Researcher: The target is a PAAR repeat-containing protein from Burkholderiaceae, with this sequence: MATMLAIKGNRTTTGGQVLEGDENFSDENGALAKDGGLASCGRCGHPGPMLGTAQGWGLTGATAAVKDNDIVACQCPRGVNRVIARSEYYDG

The starting minibinder is: GKYRFKSKDKNVKNFRVIPISKNTKYIIFDYLHKGKIYNFFIEVKGDTAKVYAGIEGEEEKEPKKLTISAKELEKYLNNVEKLVEKIEQ

All structures and binding outcomes here are computed predictions, not measurements.

The first round is Lys25Ile. Does it make a better binder, a worse one or an equivalent one?

Modeller: A worse one, by prediction, so the starting design remains the incumbent. Neither residue at this position in the binder's second strand holds a contact with the target. Nearby, binder Ile28 loses its packing against target Ala73, so the cost may be indirect.

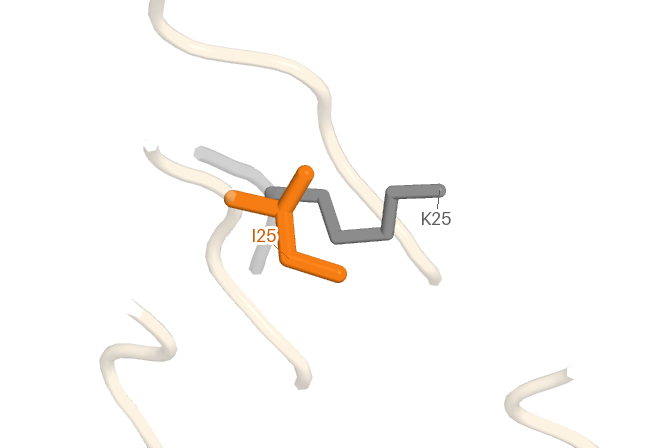
Lys25Ile, with the old side chain gray and the new one orange; target residues, blue in other close-ups, are too distant to appear. Each close-up shows one of several predicted models, with close polar atoms joined by dashes; a bond that most other predictions lack is treated as absent in the text.

Researcher: With Lys61Tyr, is binding increased, decreased or unchanged?

Modeller: Decreased, in the prediction. This loop lysine only grazes target Arg43 and Pro77, and tyrosine finds no lasting partner. Binder Asn39 gains a hydrogen bond to the backbone of target Arg78, but binder Glu59 comes away from target Pro77, perhaps because the loop shifts.

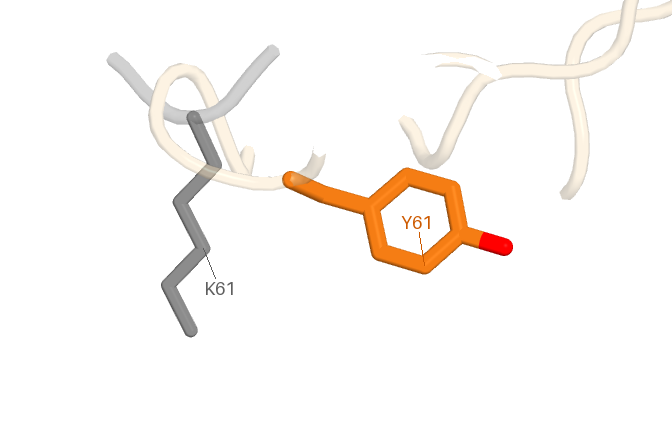
Lys61Tyr, with no target residue near enough to draw.

Researcher: Relative to the incumbent, would Pro63Trp be expected to raise or lower binding?

Modeller: It is expected to lower it. Tryptophan rests against target Cys76 and Pro77, as proline does. However, binder Glu59 loses target Pro77 and Val80, and binder Glu62 loses its salt bridge to target Arg43. Proline's rigid ring may keep these loop neighbours in place.

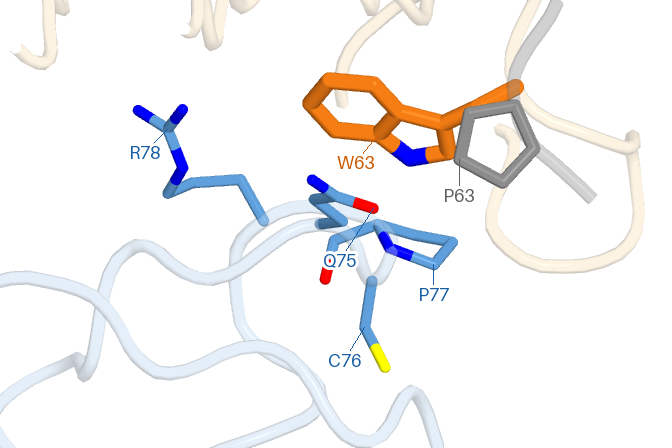
Pro63Trp beside target Gln75, Cys76, Pro77 and Arg78.

Researcher: What happens to binding in the Arg16Asn variant?

Modeller: Predicted binding drops sharply. Arg16, on the binder's first strand, forms a salt bridge with target Asp35. Asparagine is shorter and uncharged, so it probably cannot replace that pairing, though the variant's placement is too uncertain to show new contacts.

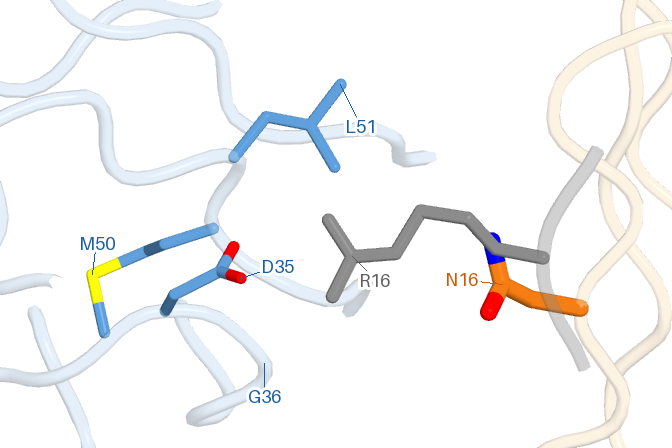
Arg16Asn with target Asp35, Gly36, Met50 and Leu51.

Researcher: How does Phe40Lys compare: better, worse or equivalent?

Modeller: Far worse, as modelled, with no reliable bound arrangement. Phe40, on the binder's third strand, hydrogen-bonds to target Arg78 through its backbone. Lysine has the same backbone atoms, so that contact does not explain the result. The ring may help hold the binder's own fold together.

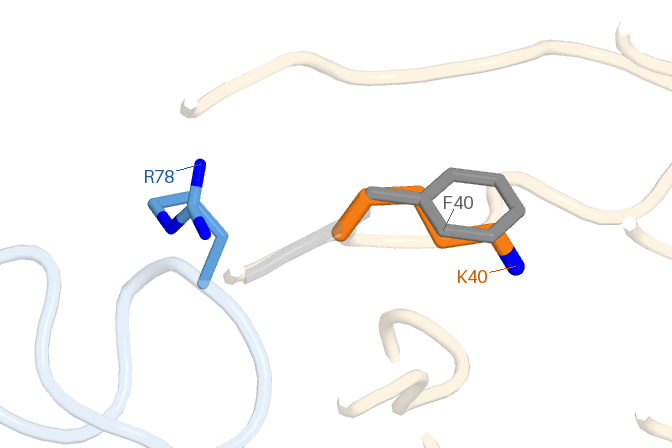
Phe40Lys next to target Arg78.

Researcher: Would you class binding after Asp30Glu as increased, decreased or unchanged?

Modeller: Greatly decreased, by prediction. Asp30, on the binder's second strand, makes a salt bridge with target Arg78, while the glutamate variant cannot be placed with confidence. Glutamate keeps the charge and adds just one methylene, which suggests that this site needs the acid at a precise distance.

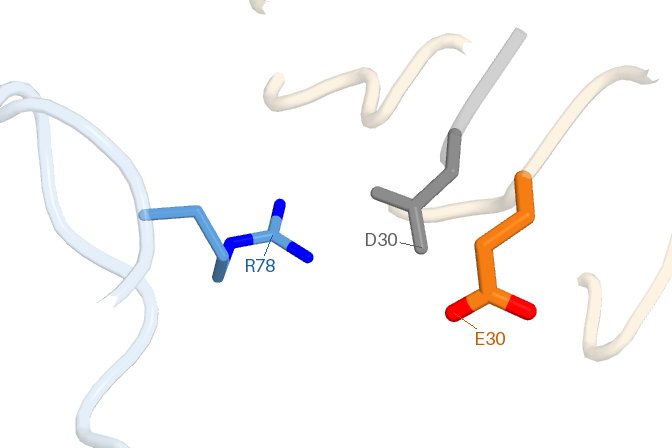
Asp30Glu alongside target Arg78.

Researcher: Should Asn39His raise or lower binding against the incumbent?

Modeller: Lower it, the prediction says. Both side chains lie against target Arg78 from the binder's third strand. Binder Tyr52 gains a hydrogen bond to target Gln75, while binder Glu59 loses target Val80. These changes offer no clear explanation.

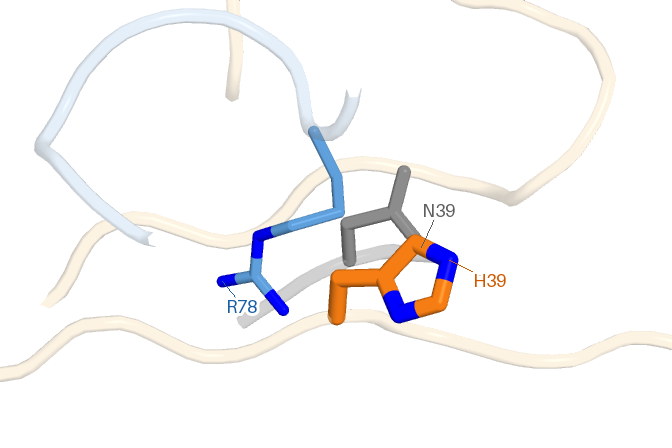
Asn39His near target Arg78.

Researcher: What does Phe41Ile do to binding?

Modeller: Computed binding falls steeply. Phe41, on the binder's third strand, covers target Ala73, Cys74 and Gln75, and with isoleucine no dependable complex emerges. Being hydrophobic is apparently not enough: a side chain that branches close to the backbone may fit poorly where a flat ring lies well.

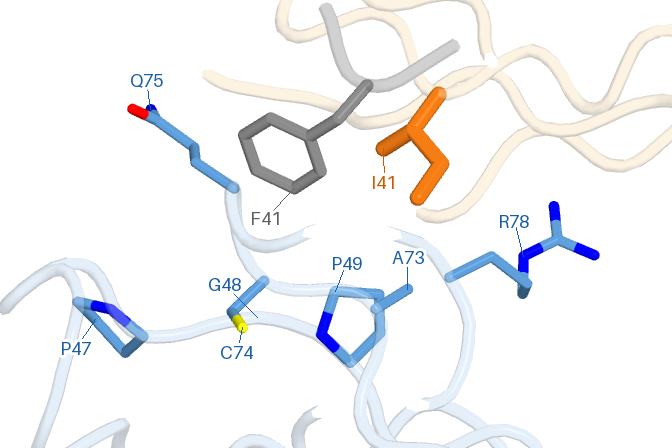
Phe41Ile among target residues including Pro49, Ala73, Cys74 and Gln75.

Researcher: Is the Ile28Phe variant a better, worse or equivalent binder?

Modeller: A much worse one, in the prediction. Ile28 reaches from the binder's second strand to target Ala73, and the phenylalanine variant has no trustworthy position on the target. The space there is plausibly too tight for a ring.

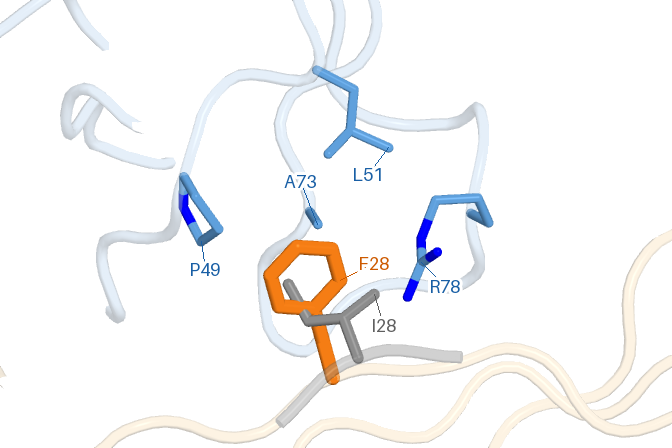
Ile28Phe with target Pro49, Leu51, Ala73 and Arg78.

Researcher: Does Glu62Trp leave binding increased, decreased or unchanged?

Modeller: Decreased, as modelled. This binder loop glutamate forms a salt bridge with target Arg43, whereas tryptophan makes no persistent contact. Binder Glu59 also loses target Val80, and binder Pro63 loses target Pro77. The charge pair may tether the whole loop.

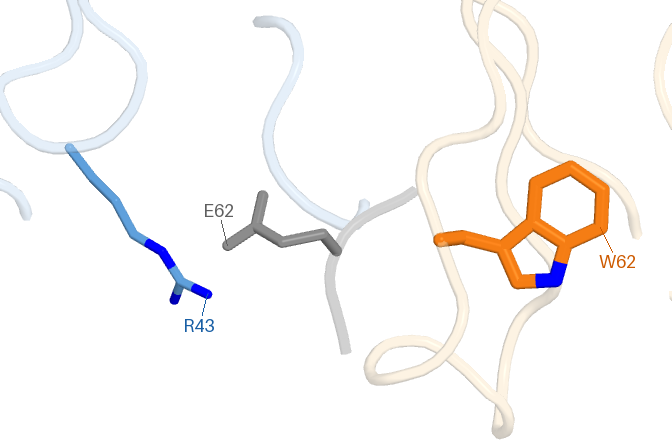
Glu62Trp beside target Arg43.

Researcher: Would you expect Phe29Gln to raise or lower binding?

Modeller: The prediction lowers it greatly and leaves the bound arrangement unresolved. Phe29, on the binder's second strand, only brushes target Arg78, so direct contact explains little. Strand side chains alternate faces, so it probably points away from its neighbours into the binder's core, where polar glutamine would be unsuitable.

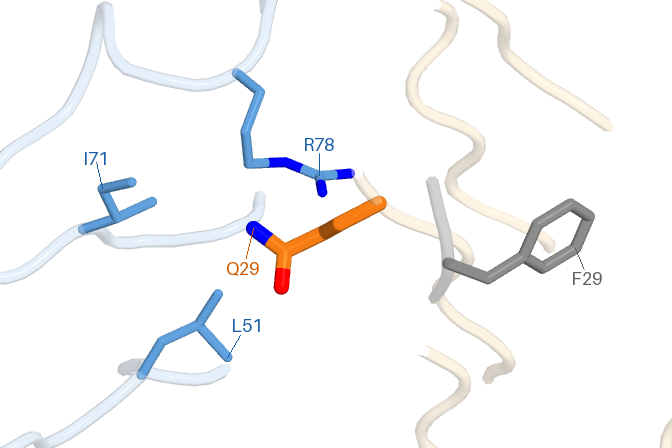
Phe29Gln overlaid on the incumbent's pose, with target Leu51, Ile71 and Arg78.

Researcher: What becomes of binding with Arg16Glu?

Modeller: It is predicted to go far down, with no convincing placement. The edit replaces the salt-bridge partner of target Asp35 with a like charge, which could repel it. Since neutral asparagine also fares very badly, losing the long, positive side chain is the likely common cause.

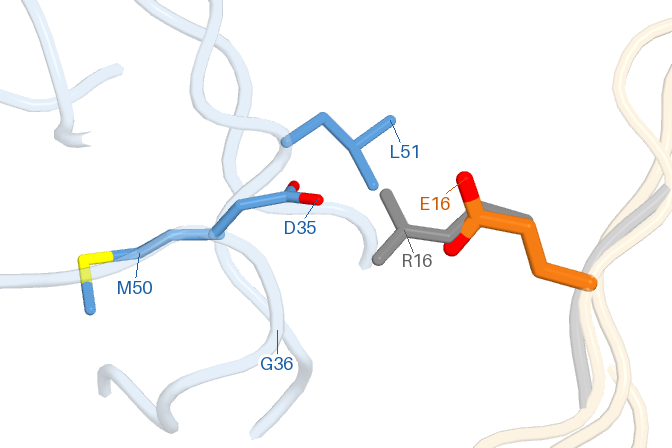
Arg16Glu superimposed on the incumbent's pose, with target Asp35, Gly36, Met50 and Leu51.

Researcher: How do you rate Phe41Ala: better, worse or equivalent?

Modeller: Worse, by prediction. Where the ring packs against target Ala73, Cys74 and Gln75, alanine just skims target Ala73, Cys74 and Arg78. Binder Ile18 picks up target Gly36, and binder Tyr52 hydrogen-bonds to target Gln75, without making up the loss. The setback is milder than with isoleucine, perhaps because a gap is easier to tolerate than an ill-fitting shape.

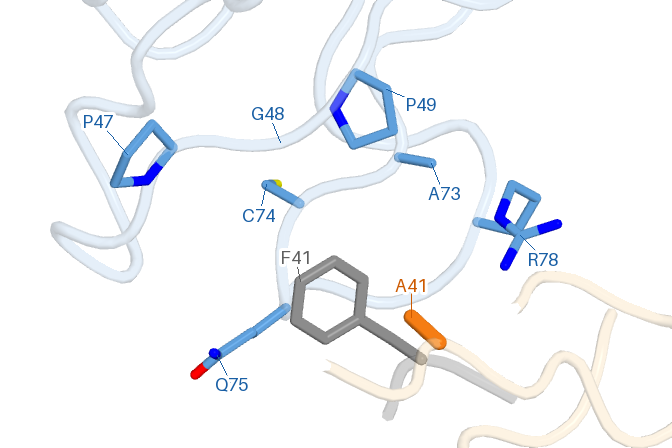
Phe41Ala among target residues including Ala73, Cys74, Gln75 and Arg78.

Researcher: Is binding increased, decreased or unchanged by Ile28Val?

Modeller: Greatly increased, by prediction, and this variant becomes the incumbent. Valine keeps the contact with target Ala73 and adds target Leu51. Given the phenylalanine result, a smaller hydrophobic group probably lets the strand seat more snugly. Binder Glu59 loses target Val80, and binder Tyr52 gains a hydrogen bond to target Gln75, but both changes also occur in losing variants.

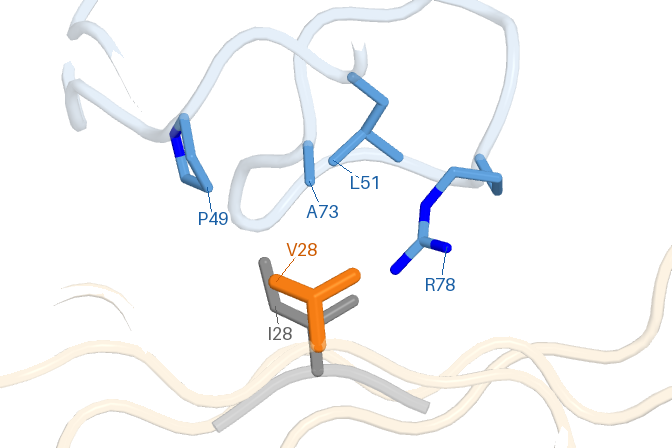
Ile28Val with target Pro49, Leu51, Ala73 and Arg78.

Researcher: Relative to that incumbent, would Tyr26Glu raise or lower binding?

Modeller: It is expected to lower it severely, so tyrosine stays. From the binder's second strand, Tyr26 spreads across target Leu38, His46, Gly48 and Pro49. The glutamate variant yields no credible complex, probably because a flexible, charged side chain cannot replace a broad ring on this largely nonpolar patch.

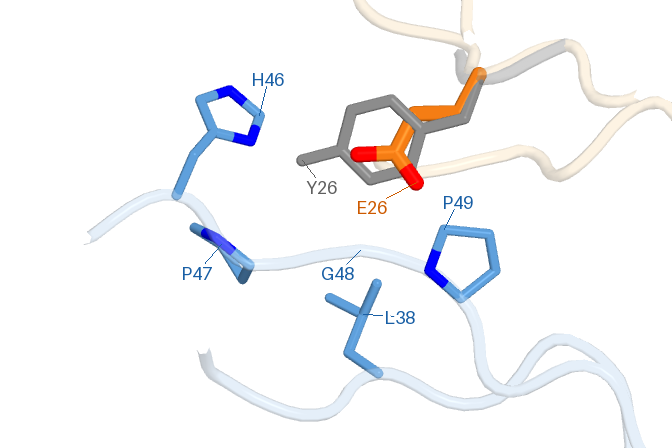
Tyr26Glu laid onto the incumbent's pose, with target Leu38, His46, Pro47, Gly48 and Pro49.

Researcher: What happens to binding with Tyr52Thr?

Modeller: Predicted binding goes up, and the edit joins Ile28Val in the incumbent. On the binder's fourth strand, threonine still packs against target Gln75 but gives up tyrosine's hydrogen bond to it. Binder Phe41 now reaches target Gly48, binder Glu43 meets target His46, and binder Lys65 meets target Gln75. Removing the bulky ring may let these neighbours close in.

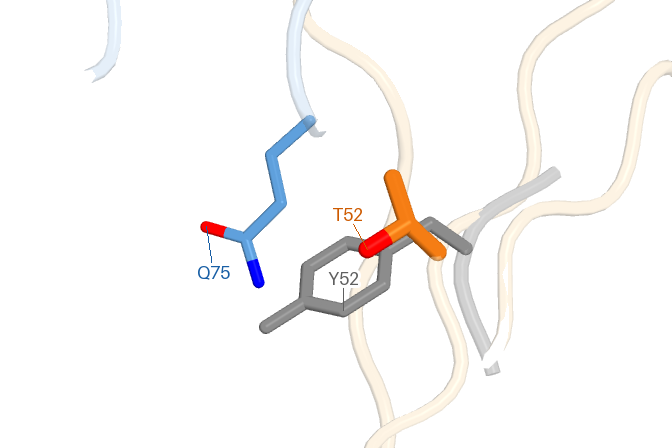
Tyr52Thr next to target Gln75.

Researcher: Which design is best overall?

Modeller: Ile28Val+Tyr52Thr, which is predicted to bind far better than the start, with a confidently modelled interface. Its sequence is: GKYRFKSKDKNVKNFRVIPISKNTKYIVFDYLHKGKIYNFFIEVKGDTAKVTAGIEGEEEKEPKKLTISAKELEKYLNNVEKLVEKIEQ

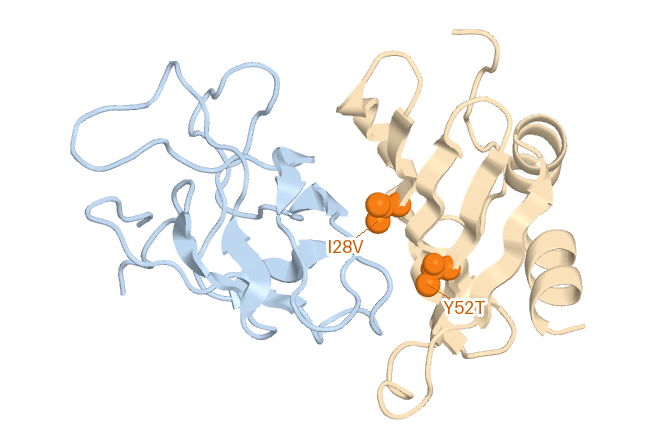
The final complex, with the target pale blue, the binder pale orange and the side chains from Ile28Val+Tyr52Thr as orange spheres.

Researcher: What does this target want from a binder?

Modeller: The predictions favor a closely fitting sheet that combines aromatic packing with well-placed charges. Binder Tyr26 and Phe41 supply the rings, covering the target around Pro49 and from Ala73 to Gln75. Binder Ile18 and Ile20 add hydrophobic contact, though neither is tested by an edit. The favored charges are arginine at binder position 16 for target Asp35, aspartate specifically at 30 for target Arg78, and glutamate at 62 for target Arg43.

Beside the rings, the predictions prefer compact side chains: valine at binder position 28 against target Ala73, and threonine at 52 against target Gln75, even at the cost of a hydrogen bond. They also favor keeping binder Phe29, Phe40 and Pro63, probably for structural support, and show no benefit from the replacements tried at Lys25, Asn39 and Lys61.

They argue against adding bulk at binder position 28, putting large aromatics into the loop at 61 to 63, removing the interface rings, and changing the charge or reach of a salt-bridge partner.